The target is co-chaperonin GroES from Chlamydia trachomatis serovar A.

Target sequence: MSDQATTLKIKPLGDRILVKREEEASTARGGIILPDTAKKKQDRAEVLALGTGKKDDKGQQLPFEVQVGDIVLIDKYSGQELTVEGEEYVIVQMSEVIAVLQ

Starting nanobody (VHH) sequence: EVQLVESGGGVVQPGGSLRLSCAASGFTFDIDVMYWYRQAAGIERELIARILYHGRAIYVDSVKGRFTISRDNSENTMYLQMNSLRAEDTGLYYCAALQNEYYTIGITLYWGQGTLVTVSS

Structure prediction before any mutation:
């Protein structure tokens, strides 16, 4: 069975990266299901793709400071949000990445 | 054709161990990240562990210290060693793989069909 795949045809340009914010958990145990308008955006995100990169003053490719699969902290209000098939993603610049969580 | 095939599920007693495998085939590029998810009845599928191409593993708190994820890039196979199993670990365990498709400028997340793990007293 090979029908279990989701493809997102997006390649960030320059020093941008594609990330997916971690979702706030919704549970019936001890919790109130919050309206979508009241849910906090998570500041943690998984890196899904790296962009095409930037070059330095000498034309050499600058390496990204993150890798695919890393969990990063990003500014809560930074980045370009997009939705594909009901899943939300964010494109951020490397300067908008606060930290890599280890 | 791209396939992920899980194996190693079964029935164990609490405190027991199982080792799951996920064999990946049909991939034309290196697999960037591989994941184990699990789904208990009536609950959304949850990520429990991921492993990056070079072997760095990341776990959720509920399995840290009990589960060990590993991968063999030469065999395109990922493993999950599950020790000290508990009843709450019961569920359908899915393998997932993230691949950046260099030539198509896209990312794809692939899923296996799952292998059942039952922890019963």
């Amino acid at each position: 069975m090979s029908d279990q795949a989701t493809t997102l045809k997006i390649k960030p340009l320059g020093d941008r990266i594609l990330v997916k914010r971690e979702e706030e958990a919704s549970t019936a145990r001890g919790g109130i299901i919050l309206p979508d308008t009241a849910k906090k955006k998570q500041d943690r995100a998984e890196v899904l793709a790296l962009g095409t990169g930037k070059k330095d003053d000498k034309g050499q490719q600058l390496p990204f400071e993150v890798q695919v699969g890393d969990i990063v902290l990003i500014d809560k209000y930074s980045g370009q949000e997009l939705t594909v098939e009901g899943e939300e993603y964010v494109i951020v610049q490397m300067s908008e990445v606060i930290a890599v969580l280890q | 054709e791209v396939q992920l095939v899980e194996s190693g599920g079964g029935v164990v007693q609490p405190g027991g161990s199982l080792r799951l495998s996920c064999a990946a085939s049909g991939f034309t590029f290196d697999i960037d990240v591989m994941y184990w998810y699990r789904q208990a009845a009536g609950i959304e599928r949850e990520l429990i562990a991921r492993i990056l191409y070079h072997g760095r593993a990341i776990y959720v708190d509920s399995v840290k210290g009990r589960f060990t994820i590993s991968r063999d890039n030469s065999e395109n196979t990922m493993y999950l060693q599950m020790n000290s199993l508990r009843a709450e670990d019961t569920g359908l365990y899915y393998c997932a793989a993230l691949q950046n498709e260099y030539y198509t400028i896209g990312i794809t997340l692939y899923w296996g069909q799952g292998t059942l793990v039952t922890v019963s007293s």

Every structure and every verdict on binding here was predicted by computer, and none was measured.

## Mutant 1: L52D/Y110T

The first mutant combined L52D in the binder's CDR2 with Y110T in its CDR3 (numbered sequentially along the chain), and it ranked lower than the start. One mutation put a charge in place of a hydrophobic side chain, and the other traded an aromatic ring for a small polar group. Neither nanobody could be placed on the target with confidence, so contacts could not explain the drop. The start remained the working design.

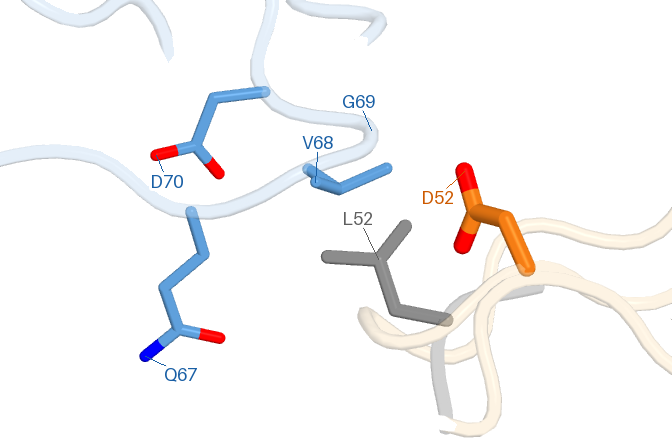
L52D with target residues Q67, V68, G69 and D70, showing the old side chain in gray, the new one in orange and the target's residues in blue. Dashes in these pictures mark polar contacts in a single prediction; a bond that most other predictions lack is treated as absent in the text.

## Mutant 2: Y35N

Y35N, in CDR1, made the nanobody less likely to bind, by the model. Asparagine can form hydrogen bonds as tyrosine can, but it has a much shorter reach and no ring to pack with. Either loss may have mattered, though the pose was uncertain both before and after.

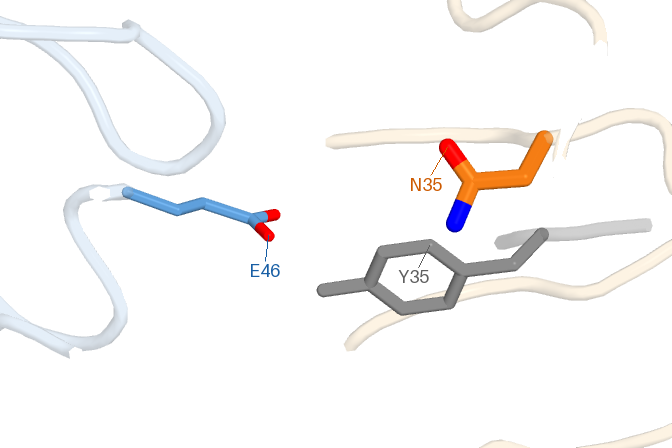
Y35N with target residue E46.

## Mutant 3: L52A/L98W/T108H

The triple mutant L52A/L98W/T108H ranked below the working design. It trimmed a CDR2 leucine to a methyl group while adding two rings to CDR3. With no reliable pose, the effect of removing bulk from one loop could not be separated from that of adding it to the other.

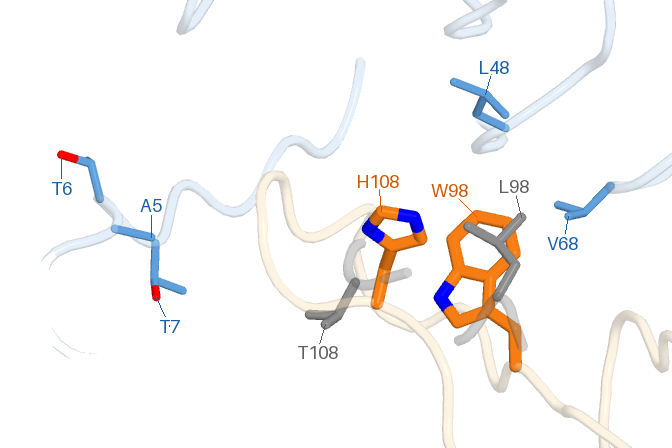
L98W and T108H with target residues A5, T6, T7, L48 and V68.

## Mutant 4: V33K/G106A/I107M

With V33K/G106A/I107M, the model judged binding less likely. CDR1 gained a long, charged side chain in place of a compact hydrophobic one. In CDR3, alanine restricted the backbone freedom that glycine allows, and flexible methionine replaced branched isoleucine. The prediction gave no dependable contacts to show which change was costly.

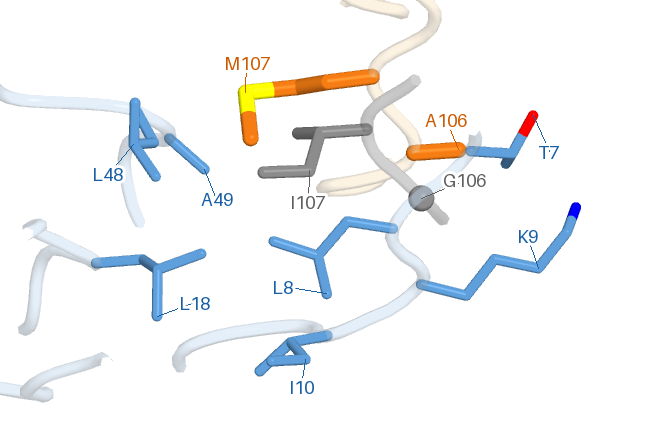
I107M and G106A with target residues T7 to I10, L18, L48 and A49.

## Mutant 5: D32L/L109A

D32L/L109A ranked lower and was set aside. The CDR1 mutation removed a negative charge while roughly preserving the side chain's shape, and the CDR3 mutation removed most of a hydrophobic side chain. The nanobody's placement stayed unresolved, and so did the cause.

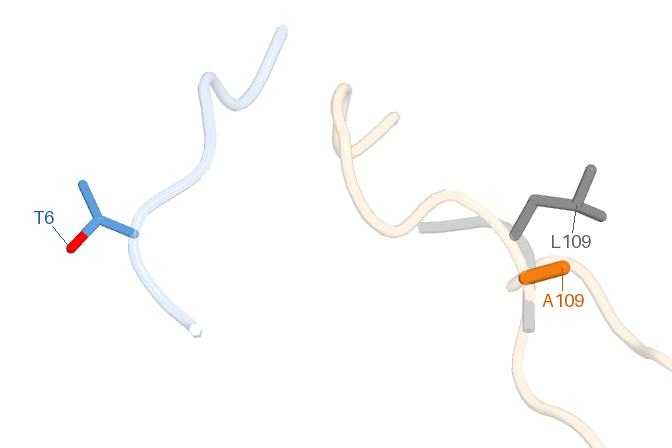
L109A with target residue T6.

## Mutant 6: Y35D

Another substitution at binder position 35, Y35D, ranked below the working design, again without a trustworthy pose. Aspartate and asparagine are similar in size but differ in charge. Since both fared worse than tyrosine, losing the long aromatic side chain was a likelier explanation than gaining a charge.

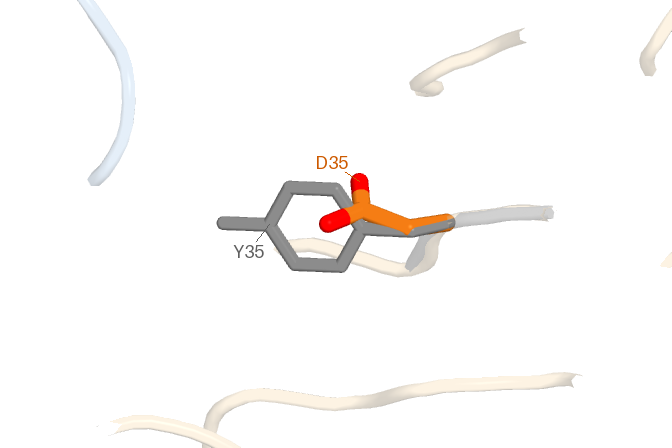
Y35D, with the old binder laid onto the new pose and no target residue near enough to draw.

## Mutant 7: D32F/R50Y

Pairing D32F in CDR1 with R50Y in CDR2 left the nanobody less likely to bind, by the model. Both mutations exchanged a charged side chain for an aromatic one. Rings can bury considerable surface when a matching patch is available, but no convincing fit emerged here, and neither mutation could be blamed individually.

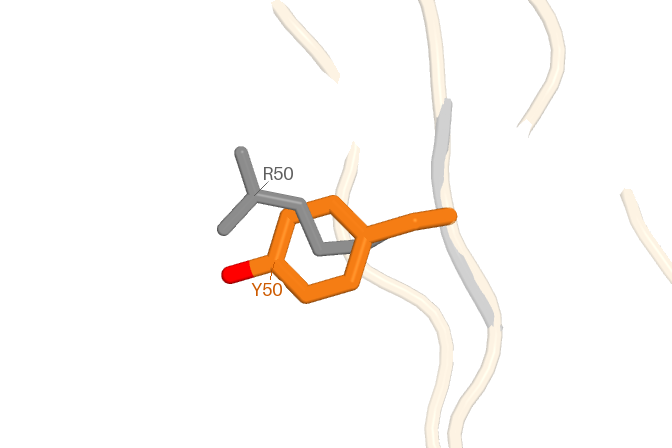
R50Y, with the old binder overlaid on the new pose and no target residue within drawing distance.

## Mutant 8: R50S/I58M/L98Y

The ranking fell with R50S/I58M/L98Y. In CDR2, a long cationic side chain became a short neutral one and isoleucine became the more flexible methionine, while CDR3 gained a bulky ring. The modelled complex was too uncertain to supply a structural reason.

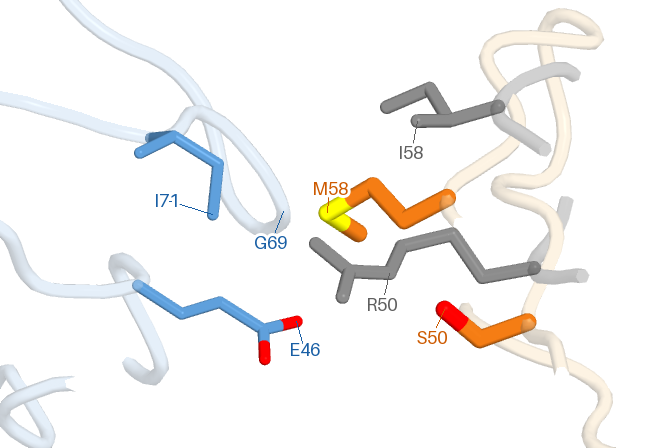
R50S and I58M with target residues E46, G69 and I71.

## Mutant 9: V33N/R56Y/Y110V

V33N/R56Y/Y110V changed one residue in each CDR and ranked lower. Binder position 33 became polar, position 56 lost its positive charge and position 110 lost its ring. Both V33 and Y110 had now been replaced in two lower-ranked mutants, but always alongside other mutations and without reliable contacts, so this was weak evidence about either.

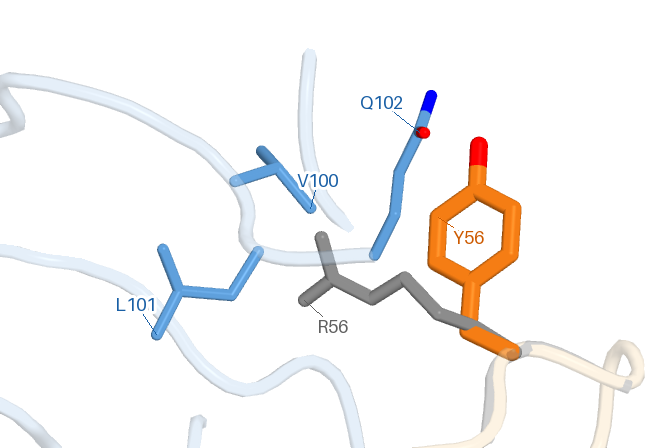
R56Y with target residues V100, L101 and Q102, the old binder laid onto the new pose.

## Mutant 10: D32P/R56H/L109I

By the model, D32P/R56H/L109I was less likely to bind than the working design, which was still the starting sequence. Proline constrained the CDR1 backbone, histidine gave CDR2 a shorter and mostly neutral side chain, and isoleucine moved a branch point in CDR3. No settled pose was available to explain the result.

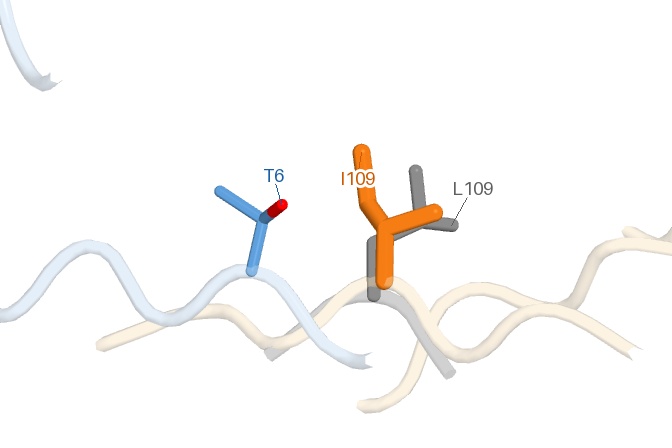
L109I with target residue T6.

## Mutant 11: R50K/H54S/I58Y

Three CDR2 mutations, R50K/H54S/I58Y, together ranked far higher, and this mutant became the working design. Unlike the start, it had a pose firm enough to interpret.

The binder's K50 formed a salt bridge with target E46, donated a hydrogen bond to the backbone of G69 and lay against I71. Binder S54 hydrogen-bonded to target Q67. Binder Y58 rested against target D70, I71 and Q102, with hydrogen bonds to D70 and to the backbone of I71 and L101.

Lysine kept arginine's charge in a smaller tip, which may have fitted better between the target's acidic side chain and its backbone. Tyrosine offered both a broad packing face and a hydroxyl, whereas isoleucine has no polar group in its side chain. These were plausible contributions, but the gain belonged to the three mutations as a set.

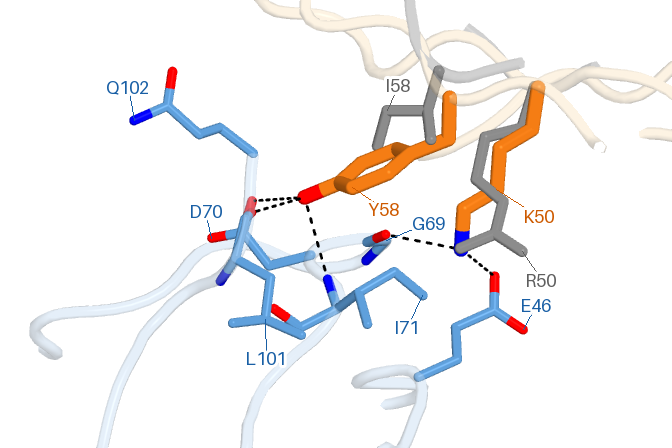
I58Y and R50K with target residues E46, G69, D70, I71, L101 and Q102.

## Mutant 12: I105D

I105D, in CDR3, made binding more likely, by the model, and was carried forward. The isoleucine had touched target K9, I10 and K11, while the aspartate touched only K11. A negative charge may have suited this lysine-bearing stretch, but no salt bridge was predicted, and the contacts alone did not explain the gain. Touching fewer residues did not mean a lower rank.

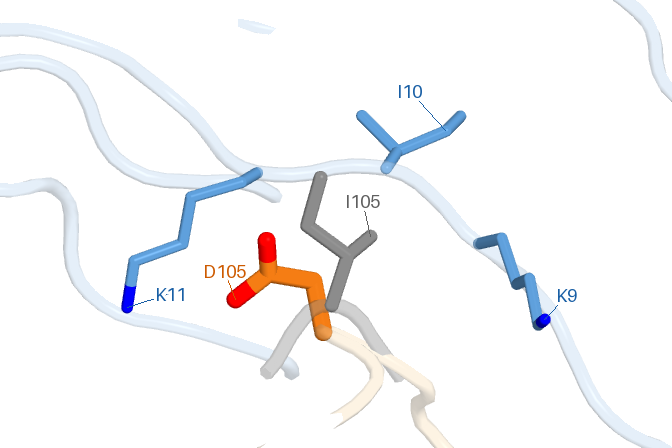
I105D with target residues K9, I10 and K11.

## Mutant 13: Y102P/D105F

The CDR3 pair Y102P/D105F ranked higher and became the working design. Binder position 102 made no persistent contact with the target as either tyrosine or proline. F105 lay against target K11, as D105 had, so a negative charge there was evidently not required.

A phenyl ring can pack along the hydrocarbon part of a lysine, and proline may have stiffened the loop in a useful shape. Because the mutations came together, either could have accounted for the rise.

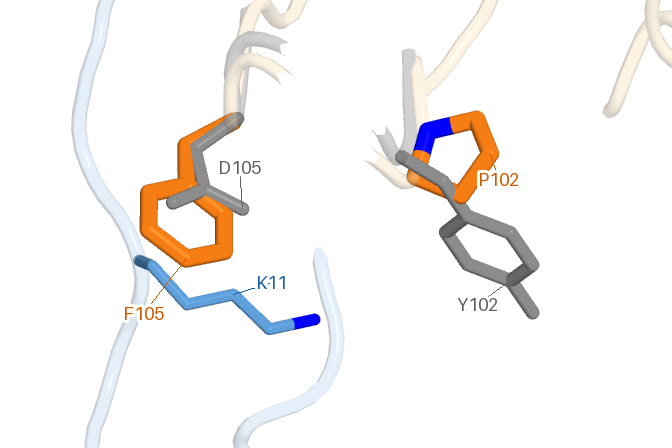
D105F and Y102P with target residue K11.

## Mutant 14: D32V

The single CDR1 mutation D32V ranked far lower and was not kept. The binder's D32 had sat against target V68, and with valine in its place the model could no longer position the nanobody reliably.

A hydrophobic residue might have seemed a natural partner for V68, so that contact did not explain the result. Aspartate may instead have supported the shape of CDR1 or suited a partly exposed site. Either would be consistent with the lower ranks of the earlier mutants carrying leucine, phenylalanine or proline here, although those also had other mutations.

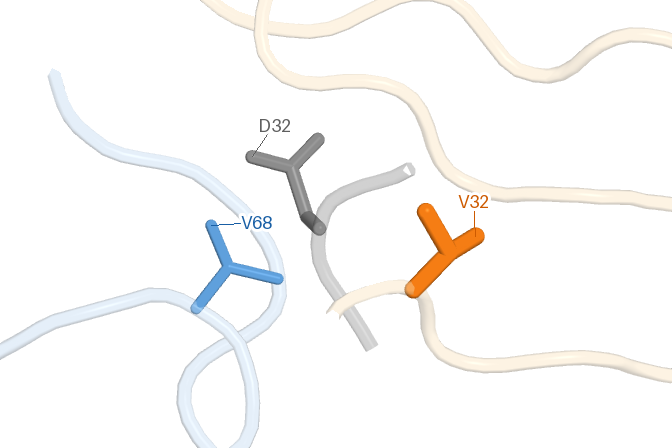
D32V with target residue V68.

## Mutant 15: L98Y

Tried alone, L98Y in CDR3 left the nanobody far less likely to bind, by the model, and the working design stood. Leucine had packed against target L48. Tyrosine kept that contact and also reached target V68, but the binder's N100 lost its contact with target A49.

The larger ring may have displaced the neighbouring part of CDR3, costing more than the added contact was worth. The earlier combinations containing L98W or L98Y also ranked lower, which agreed with a size limit without proving one.

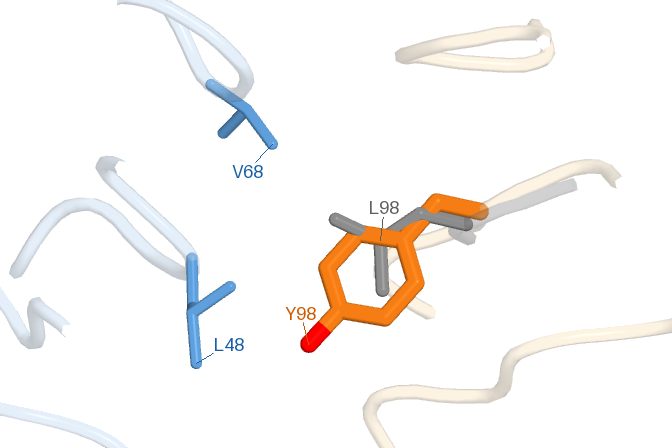
L98Y with target residues L48 and V68.

## Mutant 16: N100I/F105I

N100I/F105I, both in CDR3, ranked far below the working design and was dropped. The binder's N100 had hydrogen-bonded to the backbone of target L48 and touched A49, while its F105 had leaned on target K11. The mutant had no dependable pose.

An isoleucine side chain cannot make asparagine's hydrogen bonds, which offered one possible cause. However, isoleucine at position 105 had already ranked below aspartate, so both mutations may have contributed.

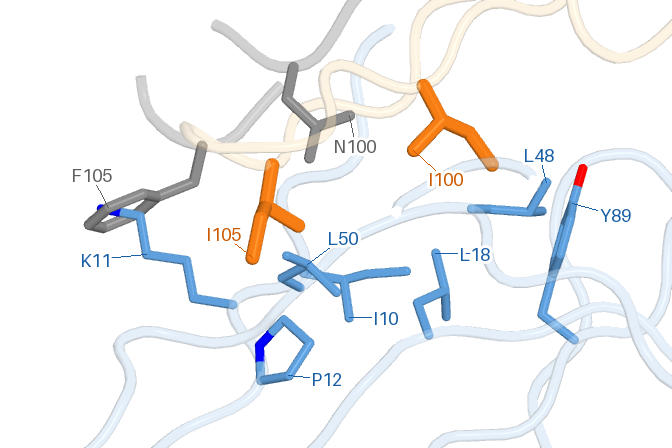
F105I and N100I with target residues including I10, K11, P12, L48 and L50.

## The final design

The best design was mutant 13, which differed from the start by R50K/H54S/I58Y/Y102P/I105F. It ranked far higher than the start, and its interface was predicted with moderate confidence.

Final sequence: EVQLVESGGGVVQPGGSLRLSCAASGFTFDIDVMYWYRQAAGIERELIAKILYSGRAYYVDSVKGRFTISRDNSENTMYLQMNSLRAEDTGLYYCAALQNEPYTFGITLYWGQGTLVTVSS

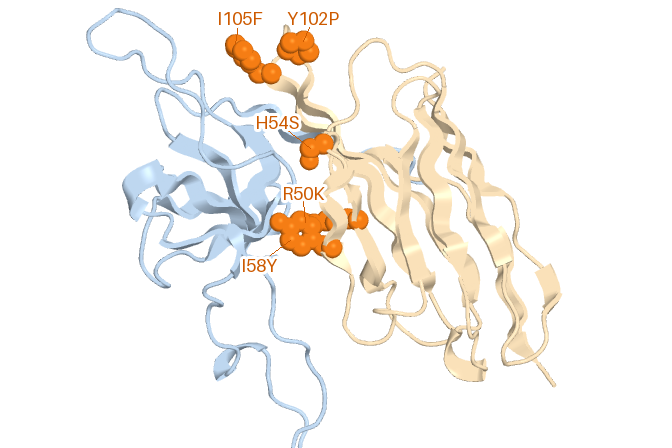
The whole final complex, with the target in pale blue, the binder in pale orange and the side chains that differ from the start as orange spheres.

## What the predictions favored

The predictions favored a CDR2 matched to target E46 and the Q67 to I71 segment. This meant lysine at binder position 50 for the E46 salt bridge, a small hydrogen-bonding serine at 54 for Q67, and tyrosine at 58 to span D70, I71 and the target's C-terminus. These three were supported as a group. Beside them, the binder's hydrophobic L52 covered target Q67 to D70, and its positive R56 formed a salt bridge with D70.

In CDR1, the model favored aspartate at 32, next to target V68, and tyrosine at 35, which reached target E46 with a hydrogen bond. The binder's compact V33 fitted against target V68 and G69.

In CDR3, the favored design had a medium-sized leucine at 98 against target L48, a polar asparagine at 100 bonded to that residue's backbone, and phenylalanine at 105 against target K11, accompanied by proline at 102. Further along, binder I107, L109 and framework W111 made backbone-to-backbone hydrogen bonds with target L8, T6 and Q4, respectively, while binder T108 and Y110 met target T7 and A5. This strand-like pairing suggested keeping residues that suit an extended backbone there.

The clearest things to avoid, by the model, were valine at binder position 32, short polar residues at 35, a bulky tyrosine at 98, and isoleucines at 100 and 105 together. Extra hydrophobicity or an extra contact was no guarantee of better predicted binding.